# Varying a nanobody against a DUF2188 domain-containing protein

The target was a DUF2188 domain-containing protein from Methylocystaceae, possibly a single domain of it: MAIETIHIVLTWSADKRGKLRAETPMKFNTAAEAKSRAERAESRFAGVVALSQGYDVDTEQADENPVVLFRAGRTPAEFDD

The starting binder was a 123-residue nanobody (VHH): EVQLVESGGRLVRTGGSLRLSCAASGFTFRGSIMGWFRQAPGKEREVVAAIIVINGLAWHADFVKGRFTISRDNAKNTVYLQMNSLKPEDTAVYYCAALGLLPGSPDDDKLYWGQGTQVTVSS

Predicted starting complex, target first:
Amino acid sequence: MAIETIHIVLTWSADKRGKLRAETPMKFNTAAEAKSRAERAESRFAGVVALSQGYDVDTEQADENPVVLFRAGRTPAEFDD
Amino acid sequence: EVQLVESGGRLVRTGGSLRLSCAASGFTFRGSIMGWFRQAPGKEREVVAAIIVINGLAWHADFVKGRFTISRDNAKNTVYLQMNSLKPEDTAVYYCAALGLLPGSPDDDKLYWGQGTQVTVSS
Repeated sequence: MAIETIHIVLTWSADKRGKLRAETPMKFNTAAEAKSRAERAESRFAGVVALSQGYDVDTEQADENPVVLFRAGRTPAEFDD
Repeated sequence: EVQLVESGGRLVRTGGSLRLSCAASGFTFRGSIMGWFRQAPGKEREVVAAIIVINGLAWHADFVKGRFTISRDNAKNTVYLQMNSLKPEDTAVYYCAALGLLPGSPDDDKLYWGQGTQVTVSS
């Protein structure tokens, strides 16, 4: 059993008409780095989400749900529940 | 070597439908975020849709919501973009992109791109 965890930050900007545009995802080595980056990004972007996802490399199974480390602002509805 | 090979772009009429495919190799597909971007002449590239491959969580740009759907097929190492209700404004080169998320992925900090496939929507 070899469990790996990935940590990502997703950000969205609003255009001048108020529509969300996704930014390129960012990968981080630790949950703390991802959370900190998302917290700092909150003031610069319309919305932000930091996630951690566990994955068993040997079985190729993911944990049931990603862990939301930080979420703020306007994010796509796919992240609401 | 990471390879992303897009296919399916062509000329279609307004209101038509089209499915784009991106076959991926050279990295751990399930350990990635895959996405579709587009770029029209004279404009900046923009995200159309993206998916976390391992769990299927996807999101779409507001300008395509309800019309385009990203999906993946883990058995084929392939992502798709189903494009419905096409408008002339959707005319662009569509690019497949990948970000490796798991250890052992080539260049974990780099976004990999396909060569693009042209979609043209006529009036």

Numbering runs sequentially along each chain, without an antibody scheme.

The site lay mostly on the target's strands and adjoining loops. Target Leu10, Trp12, Pro76 and Phe79 formed a hydrophobic patch facing the binder's CDR2 loop, which also reached target Ile8, Gln53 and Tyr55. CDR1 touched target Ile8 and Glu60, while CDR3 ran along the target segment from Thr24 to Lys27 and extended to target Glu4.

All structures and binding effects described here came from computation, and none was measured. Each round applied one or two mutations to the incumbent, the best binder design up to that point.

## Round 1

The mutation p.Ile33Val shortened a CDR1 side chain that rested against target Ile8. The variant was predicted to be a better binder than the starting design and became the incumbent.

Val33 only grazed target Ile8 and Pro25, and a salt bridge between binder Lys65 and target Glu78 disappeared. These reduced contacts did not explain the gain.

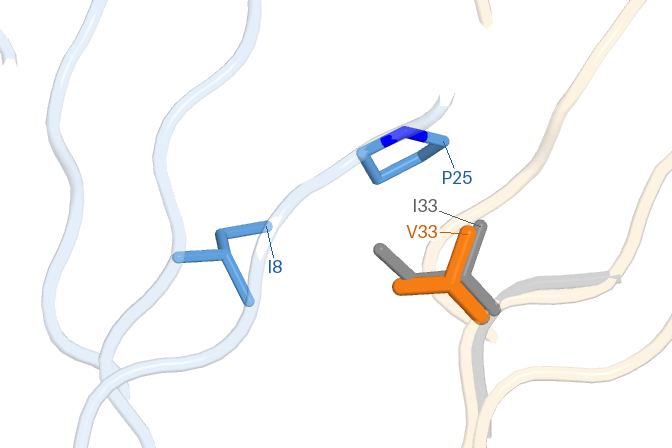
The p.Ile33Val site, with the old side chain in gray, the new one in orange, and target Ile8 and Pro25 in blue. Here and below, any dashes link polar atoms that lie close in one sampled model; some don't hold up in repeat predictions, and the text doesn't count them.

## Round 2

In CDR2, p.Ile52Thr was paired with p.Asn55Ser. Ile52 had leaned on target Ile8, and Asn55 had hydrogen-bonded to target Gln53. The binder bearing both was predicted to underperform the incumbent by a wide margin and was set aside.

It could not be placed reliably on the target. The smaller side chains may have weakened a hydrophobic contact and a hydrogen bond together, but their effects could not be separated.

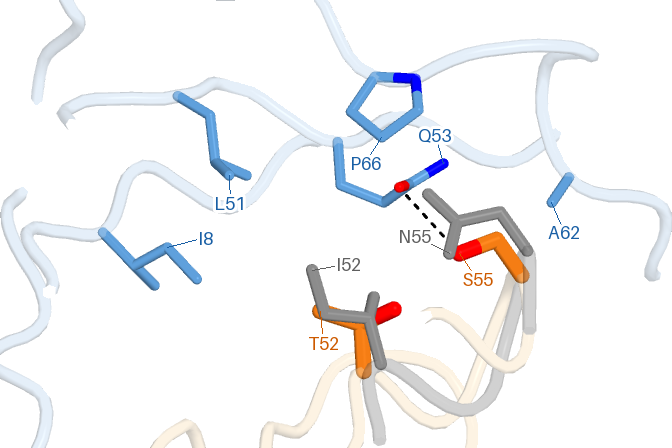
Mutations p.Ile52Thr and p.Asn55Ser with target Ile8, Leu51 and Gln53.

## Round 3

CDR3 received p.Gly100Leu and p.Pro103Lys. The Gly100 backbone had hydrogen-bonded to target Lys27, while Pro103 had only brushed target Glu4. In this binder, the pair greatly boosted predicted binding and was carried forward.

Leu100 kept the backbone bond. Lys103 lay against target Glu4 and bonded to it through its own backbone, and binder Asp109 gained a hydrogen bond to the backbone of target Lys27. Proline lacks an amide hydrogen, so replacing it may have supplied a donor, while replacing glycine may have steadied the loop. Neither mutation was tested alone.

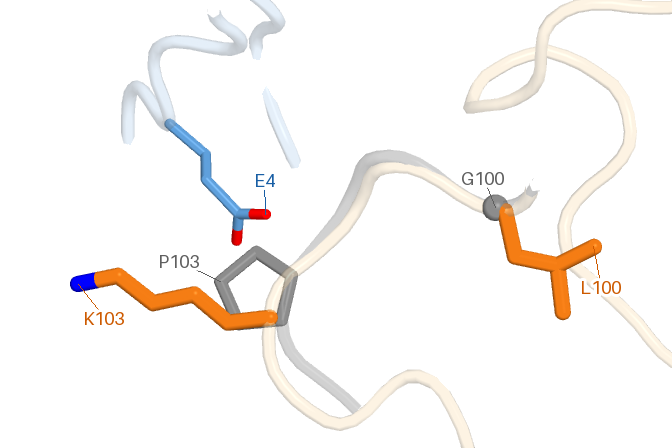
Mutations p.Gly100Leu and p.Pro103Lys with target Glu4.

## Round 4

This round combined p.Trp59Ala in CDR2 with p.Asp109Ser in CDR3. Trp59 had nestled among target Leu10, Trp12, Pro76 and Phe79, and Asp109 had bonded to the backbone of target Lys27. Modeling suggested that the pair greatly loosened binding, so the incumbent stayed.

No dependable complex emerged. Alanine cannot cover a hydrophobic patch as an indole ring does, which offered a likely explanation, although Ser109 may have contributed.

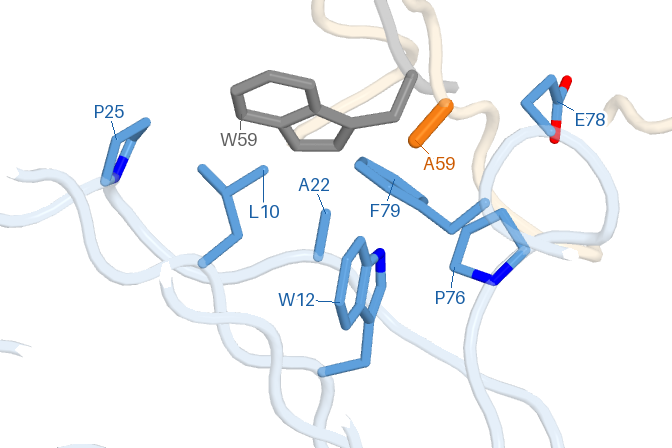
Mutation p.Trp59Ala with target Leu10, Trp12, Pro76 and Phe79.

## Round 5

Neighboring CDR1 residues changed through p.Arg30Leu and p.Gly31Asp. Arg30 had contacted target Tyr55 and Glu60, hydrogen-bonding to the latter's backbone, and Gly31 had skimmed target Tyr55. The variant was computed to be a far worse binder than the incumbent and was dropped.

Its position on the target was uncertain. One possibility was that removing a positive charge and adding a negative one disfavored the approach to acidic target Glu60.

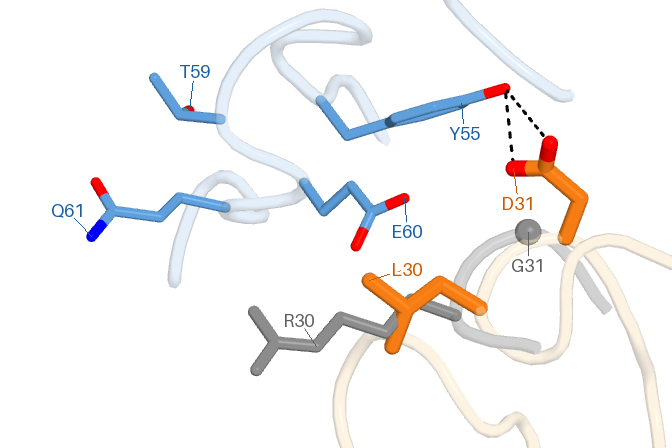
Mutations p.Arg30Leu and p.Gly31Asp with target Tyr55 and Glu60.

## Round 6

Here p.Arg30His accompanied p.Trp59Lys. Arg30 had touched target Tyr55 and Glu60, and Trp59 had covered the hydrophobic patch. The binder bearing these mutations fell far short of the incumbent in predicted binding and was not kept.

The model gave no trustworthy binding arrangement. Burying a charged lysine against nonpolar residues is usually costly and may have been so here, but the histidine's share was unknown.

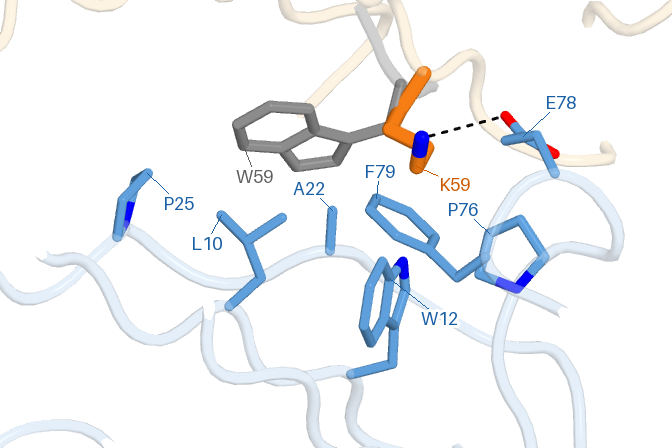
Mutation p.Trp59Lys with target Leu10, Trp12, Pro76 and Phe79.

## Round 7

The mutation p.Arg30Ala removed the arginine that met target Tyr55 and Glu60, while p.Asp107Gln replaced a CDR3 residue in faint contact with target Lys27. In this binder, the pair left predicted binding about the same, and the incumbent was retained.

Ala30 still touched target Tyr55 but lost target Glu60. Gln107 only grazed target Lys27 and Asn29. The arginine's hydrogen bond therefore seemed dispensable, unless the glutamine compensated for its loss.

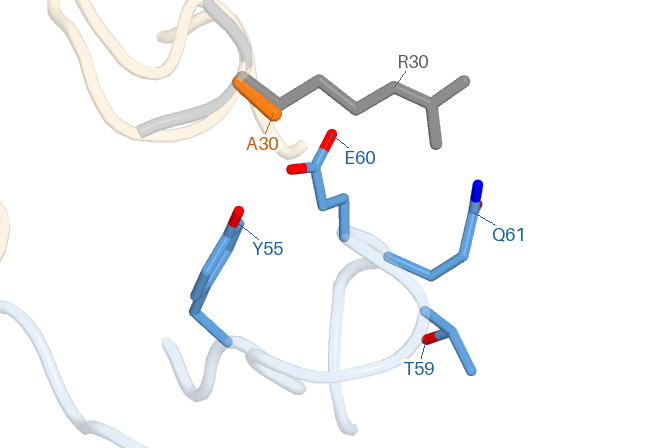
Mutation p.Arg30Ala with target Tyr55 and Glu60.

## Round 8

Lysines entered CDR1 and CDR2 through p.Gly31Lys and p.Leu57Lys. Gly31 had scarcely reached target Tyr55, and Leu57 had rested on target Glu78 and Phe79. The modeled complex suggested much looser binding than the incumbent's, and both were discarded.

Lys31 contacted target Tyr55, while Lys57 touched target Phe79 and hydrogen-bonded to the backbone of target Glu78. CDR3 also gained contacts, but binder Arg30 no longer lay against target Tyr55 and Glu60, nor binder Ile54 against target Gln61. The new interactions perhaps failed to repay the cost of stripping water from charged groups.

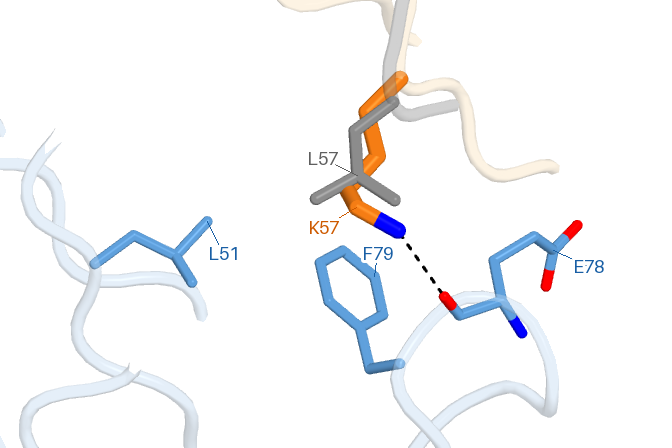
Mutation p.Leu57Lys with target Leu51, Glu78 and Phe79.

## Round 9

The single mutation p.Asn55His replaced the CDR2 residue that lay against target Gln53 and hydrogen-bonded to it. The variant was predicted to be a far worse binder than the incumbent, which stayed.

His55 touched target Pro66 instead. Binder Lys65 regained its salt bridge to target Glu78, while binder Asp109 lost its bond to target Lys27. The small asparagine amide probably met target Gln53 in a geometry that the bulkier ring could not reproduce.

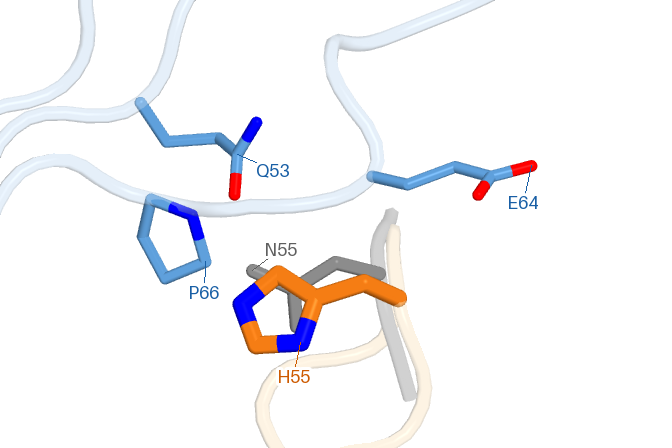
Mutation p.Asn55His with target Gln53, Glu64 and Pro66.

## Round 10

This round joined p.Val33Ile, which restored the starting residue, with p.Asp109Asn. Val33 had lightly touched target Ile8 and Pro25, and Asp109 had bonded to the backbone of target Lys27. The binder bearing both was predicted to outperform the incumbent and replaced it.

Ile33 made fuller contact with target Ile8 and Pro25. Asn109 kept the hydrogen bond and, like binder Leu99, now touched target Met26, while binder Arg30 lost target Tyr55. A neutral amide may have suited the methionine's surroundings better than a carboxylate. Valine had been favored in round 1, which also pointed toward Asn109, but the background had changed and neither mutation was isolated here.

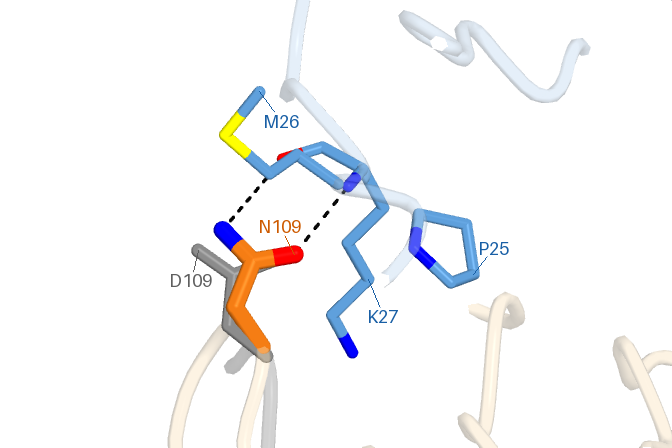
Mutation p.Asp109Asn with target Pro25, Met26 and Lys27.

## Round 11

CDR3 took p.Leu99Phe and p.Pro106Asn. Leu99 had lain against target Pro25 and Met26, whereas Pro106 had made no lasting target contact. In this binder, the pair reduced predicted binding and was not adopted.

Phe99 spread from target Thr24 to Lys27, and Asn106 brushed that lysine. Backbone bonding to target Lys27 shifted from binder Leu100 to binder Leu102 and Ser105. Binder Leu101 lost contact with the same lysine, and binder Asp62 lost its backbone pairing with target Leu20. The larger ring or the missing proline may have rearranged the loop unfavorably.

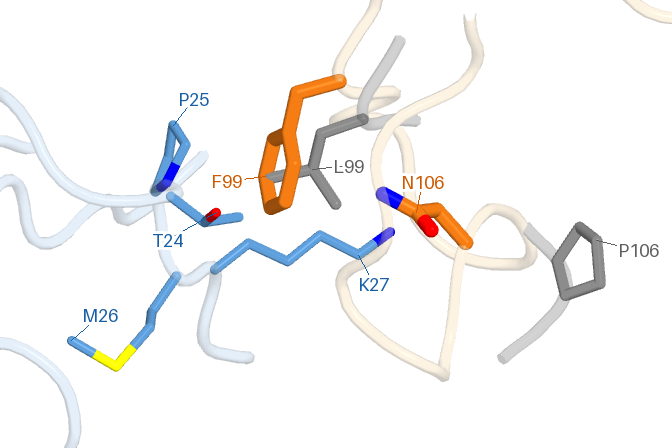
Mutations p.Leu99Phe and p.Pro106Asn with target Thr24 through Lys27.

## Round 12

The mutations p.Trp59Asn and p.Leu111Gln replaced the tryptophan on the hydrophobic patch and a CDR3 leucine touching target Thr24. The modeled complex suggested that they sharply loosened binding, and the incumbent remained.

Asn59 hydrogen-bonded to target Trp12 and still met target Pro76 and Phe79, but no longer reached target Leu10. Gln111 stayed against target Thr24. A new polar bond apparently could not replace broad nonpolar coverage, though either mutation could have contributed.

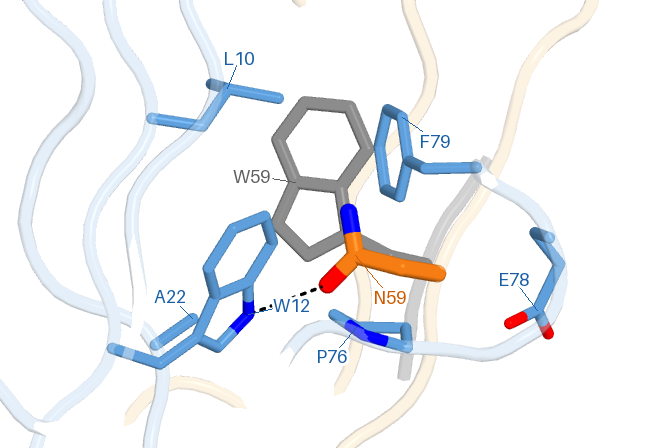
Mutation p.Trp59Asn with target Leu10, Trp12, Pro76 and Phe79.

## Round 13

Next came p.Arg30Trp and p.Ile54Gln. Arg30 had engaged target Glu60, and Ile54 in CDR2 had sat against target Tyr55, Gln61 and Ala62. The variant was computed to be a much poorer binder than the incumbent and was rejected.

Trp30 touched target Tyr55 and Glu60 and added hydrogen bonding to the latter. Gln54 kept target Ala62 but otherwise shifted to target Gln53. Binder Ile52, Asn55 and Leu102 lost close contact with target Ile8, Gln53 and Glu4, respectively. A polar residue at 54, extra bulk at 30, or both may have unsettled the fit.

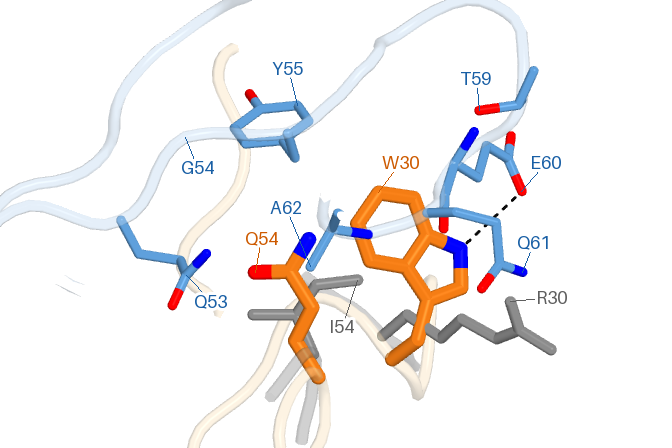
Mutations p.Arg30Trp and p.Ile54Gln with target Gln53, Tyr55, Glu60 and Ala62.

## Round 14

On its own, p.Leu101Ser replaced a CDR3 leucine lodged against target Ile6, Ile8 and Lys27. The binder bearing it was predicted to underperform the incumbent severely and was set aside.

Ser101 retained only a glancing contact with target Lys27, and neighboring binder Leu102 lost target Glu4, Ile6 and Tyr55. New contacts from binder Leu99 to target Lys27 and binder Pro106 to target Phe28 did not compensate. Leu101 probably anchored this part of the loop on the target's isoleucines.

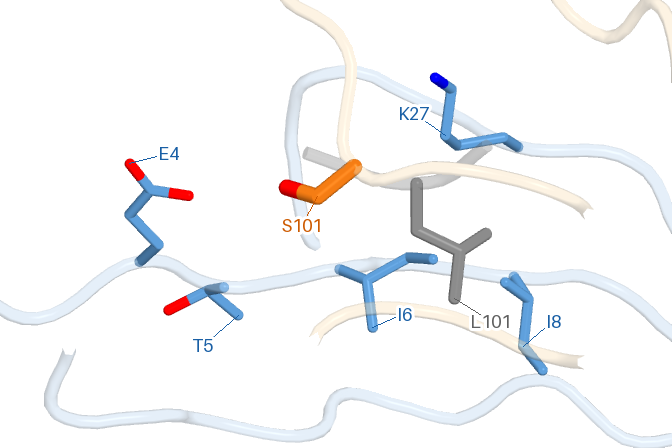
Mutation p.Leu101Ser with target Glu4, Ile6, Ile8 and Lys27.

## Round 15

CDR2 received p.Ile52Tyr and p.Asn55Tyr, at the positions that had contacted target Ile8 and hydrogen-bonded to target Gln53, respectively. In this binder, the pair greatly reduced predicted binding and was dropped.

No reliable bound structure was obtained. The rings may have crowded the site. Since smaller residues had also fared poorly in round 2, at least one of these positions seemed to need a close match in shape.

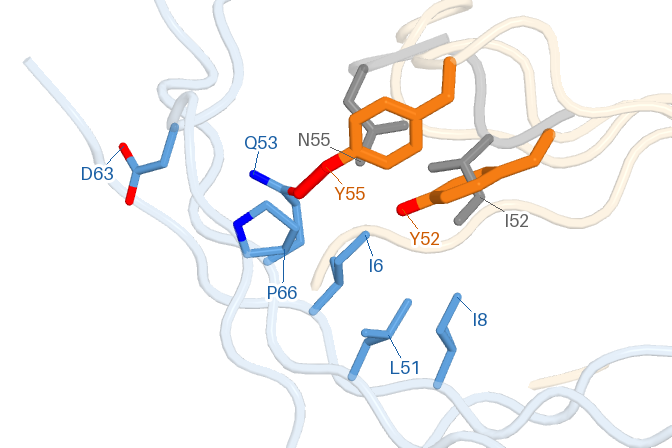
Mutations p.Ile52Tyr and p.Asn55Tyr with target Ile8, Leu51 and Gln53.

## Round 16

This round paired p.Arg30Gln with p.Leu57Gly. Arg30 had touched target Glu60 and bonded to its backbone, while Leu57 had covered target Glu78 and Phe79. The modeled complex suggested far looser binding, so the incumbent stood.

Gln30 preserved the arginine's contacts, but Gly57 made no persistent contact. Binder Asn55 sat less closely against target Gln53, and binder Asp62 lost its backbone pairing with target Leu20. Losing the leucine's nonpolar surface seemed the likelier cause, although it was not tested alone.

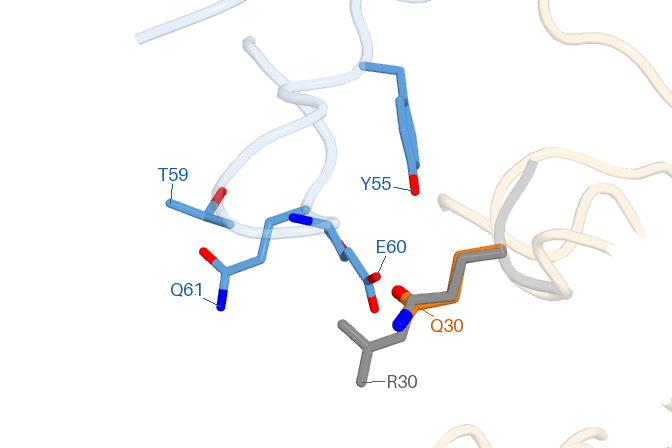
Mutation p.Arg30Gln with target Tyr55 and Glu60.

## The resulting design

The best design overall came from round 10: EVQLVESGGRLVRTGGSLRLSCAASGFTFRGSIMGWFRQAPGKEREVVAAIIVINGLAWHADFVKGRFTISRDNAKNTVYLQMNSLKPEDTAVYYCAALLLLKGSPDDNKLYWGQGTQVTVSS

It differed from the start by p.Gly100Leu, p.Pro103Lys and p.Asp109Asn, with position 33 back at isoleucine. It was predicted to bind far better than the start, and its interface was modeled with confidence.

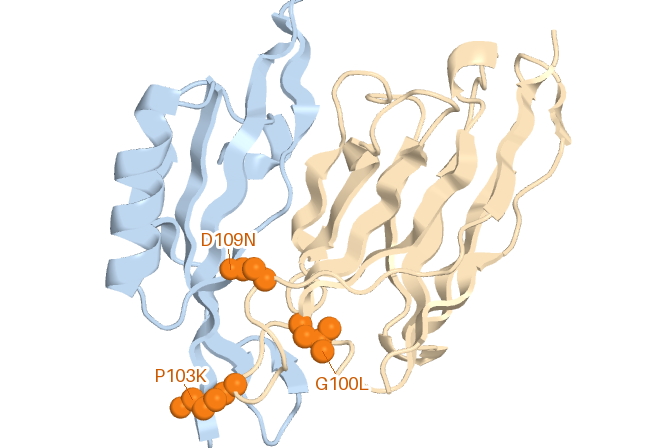
The whole final complex, with the target in pale blue, the binder in pale orange, and side chains that differ from the start as orange spheres.

## What this target wants from a binder

The predictions favored nonpolar binder side chains across the interface: Trp59 on the patch around target Trp12, Leu57 beside target Phe79, Leu101 on target Ile6 and Ile8, Ile52 on target Ile8, and Ile54 beside target Tyr55. They also favored a small amide, Asn55, facing target Gln53. The evidence was cleanest for binder Leu101 and Asn55, each of which was mutated alone.

In CDR3, the predictions favored backbone hydrogen bonds to target Lys27 and Glu4, supplied by binder Leu100 and Lys103, together with neutral Asn109 beside target Met26. Binder position 33 accepted valine or isoleucine, and positions 30 and 107 tolerated alanine and glutamine in combination.

The computed results argued against making the nonpolar anchors small, polar or charged, and against resizing binder positions 52 and 55. More tentatively, they disfavored a charge at binder position 31 and the pairing of Phe99 with Asn106. Extra hydrogen bonds did not rescue predicted binding when hydrophobic anchors were given up.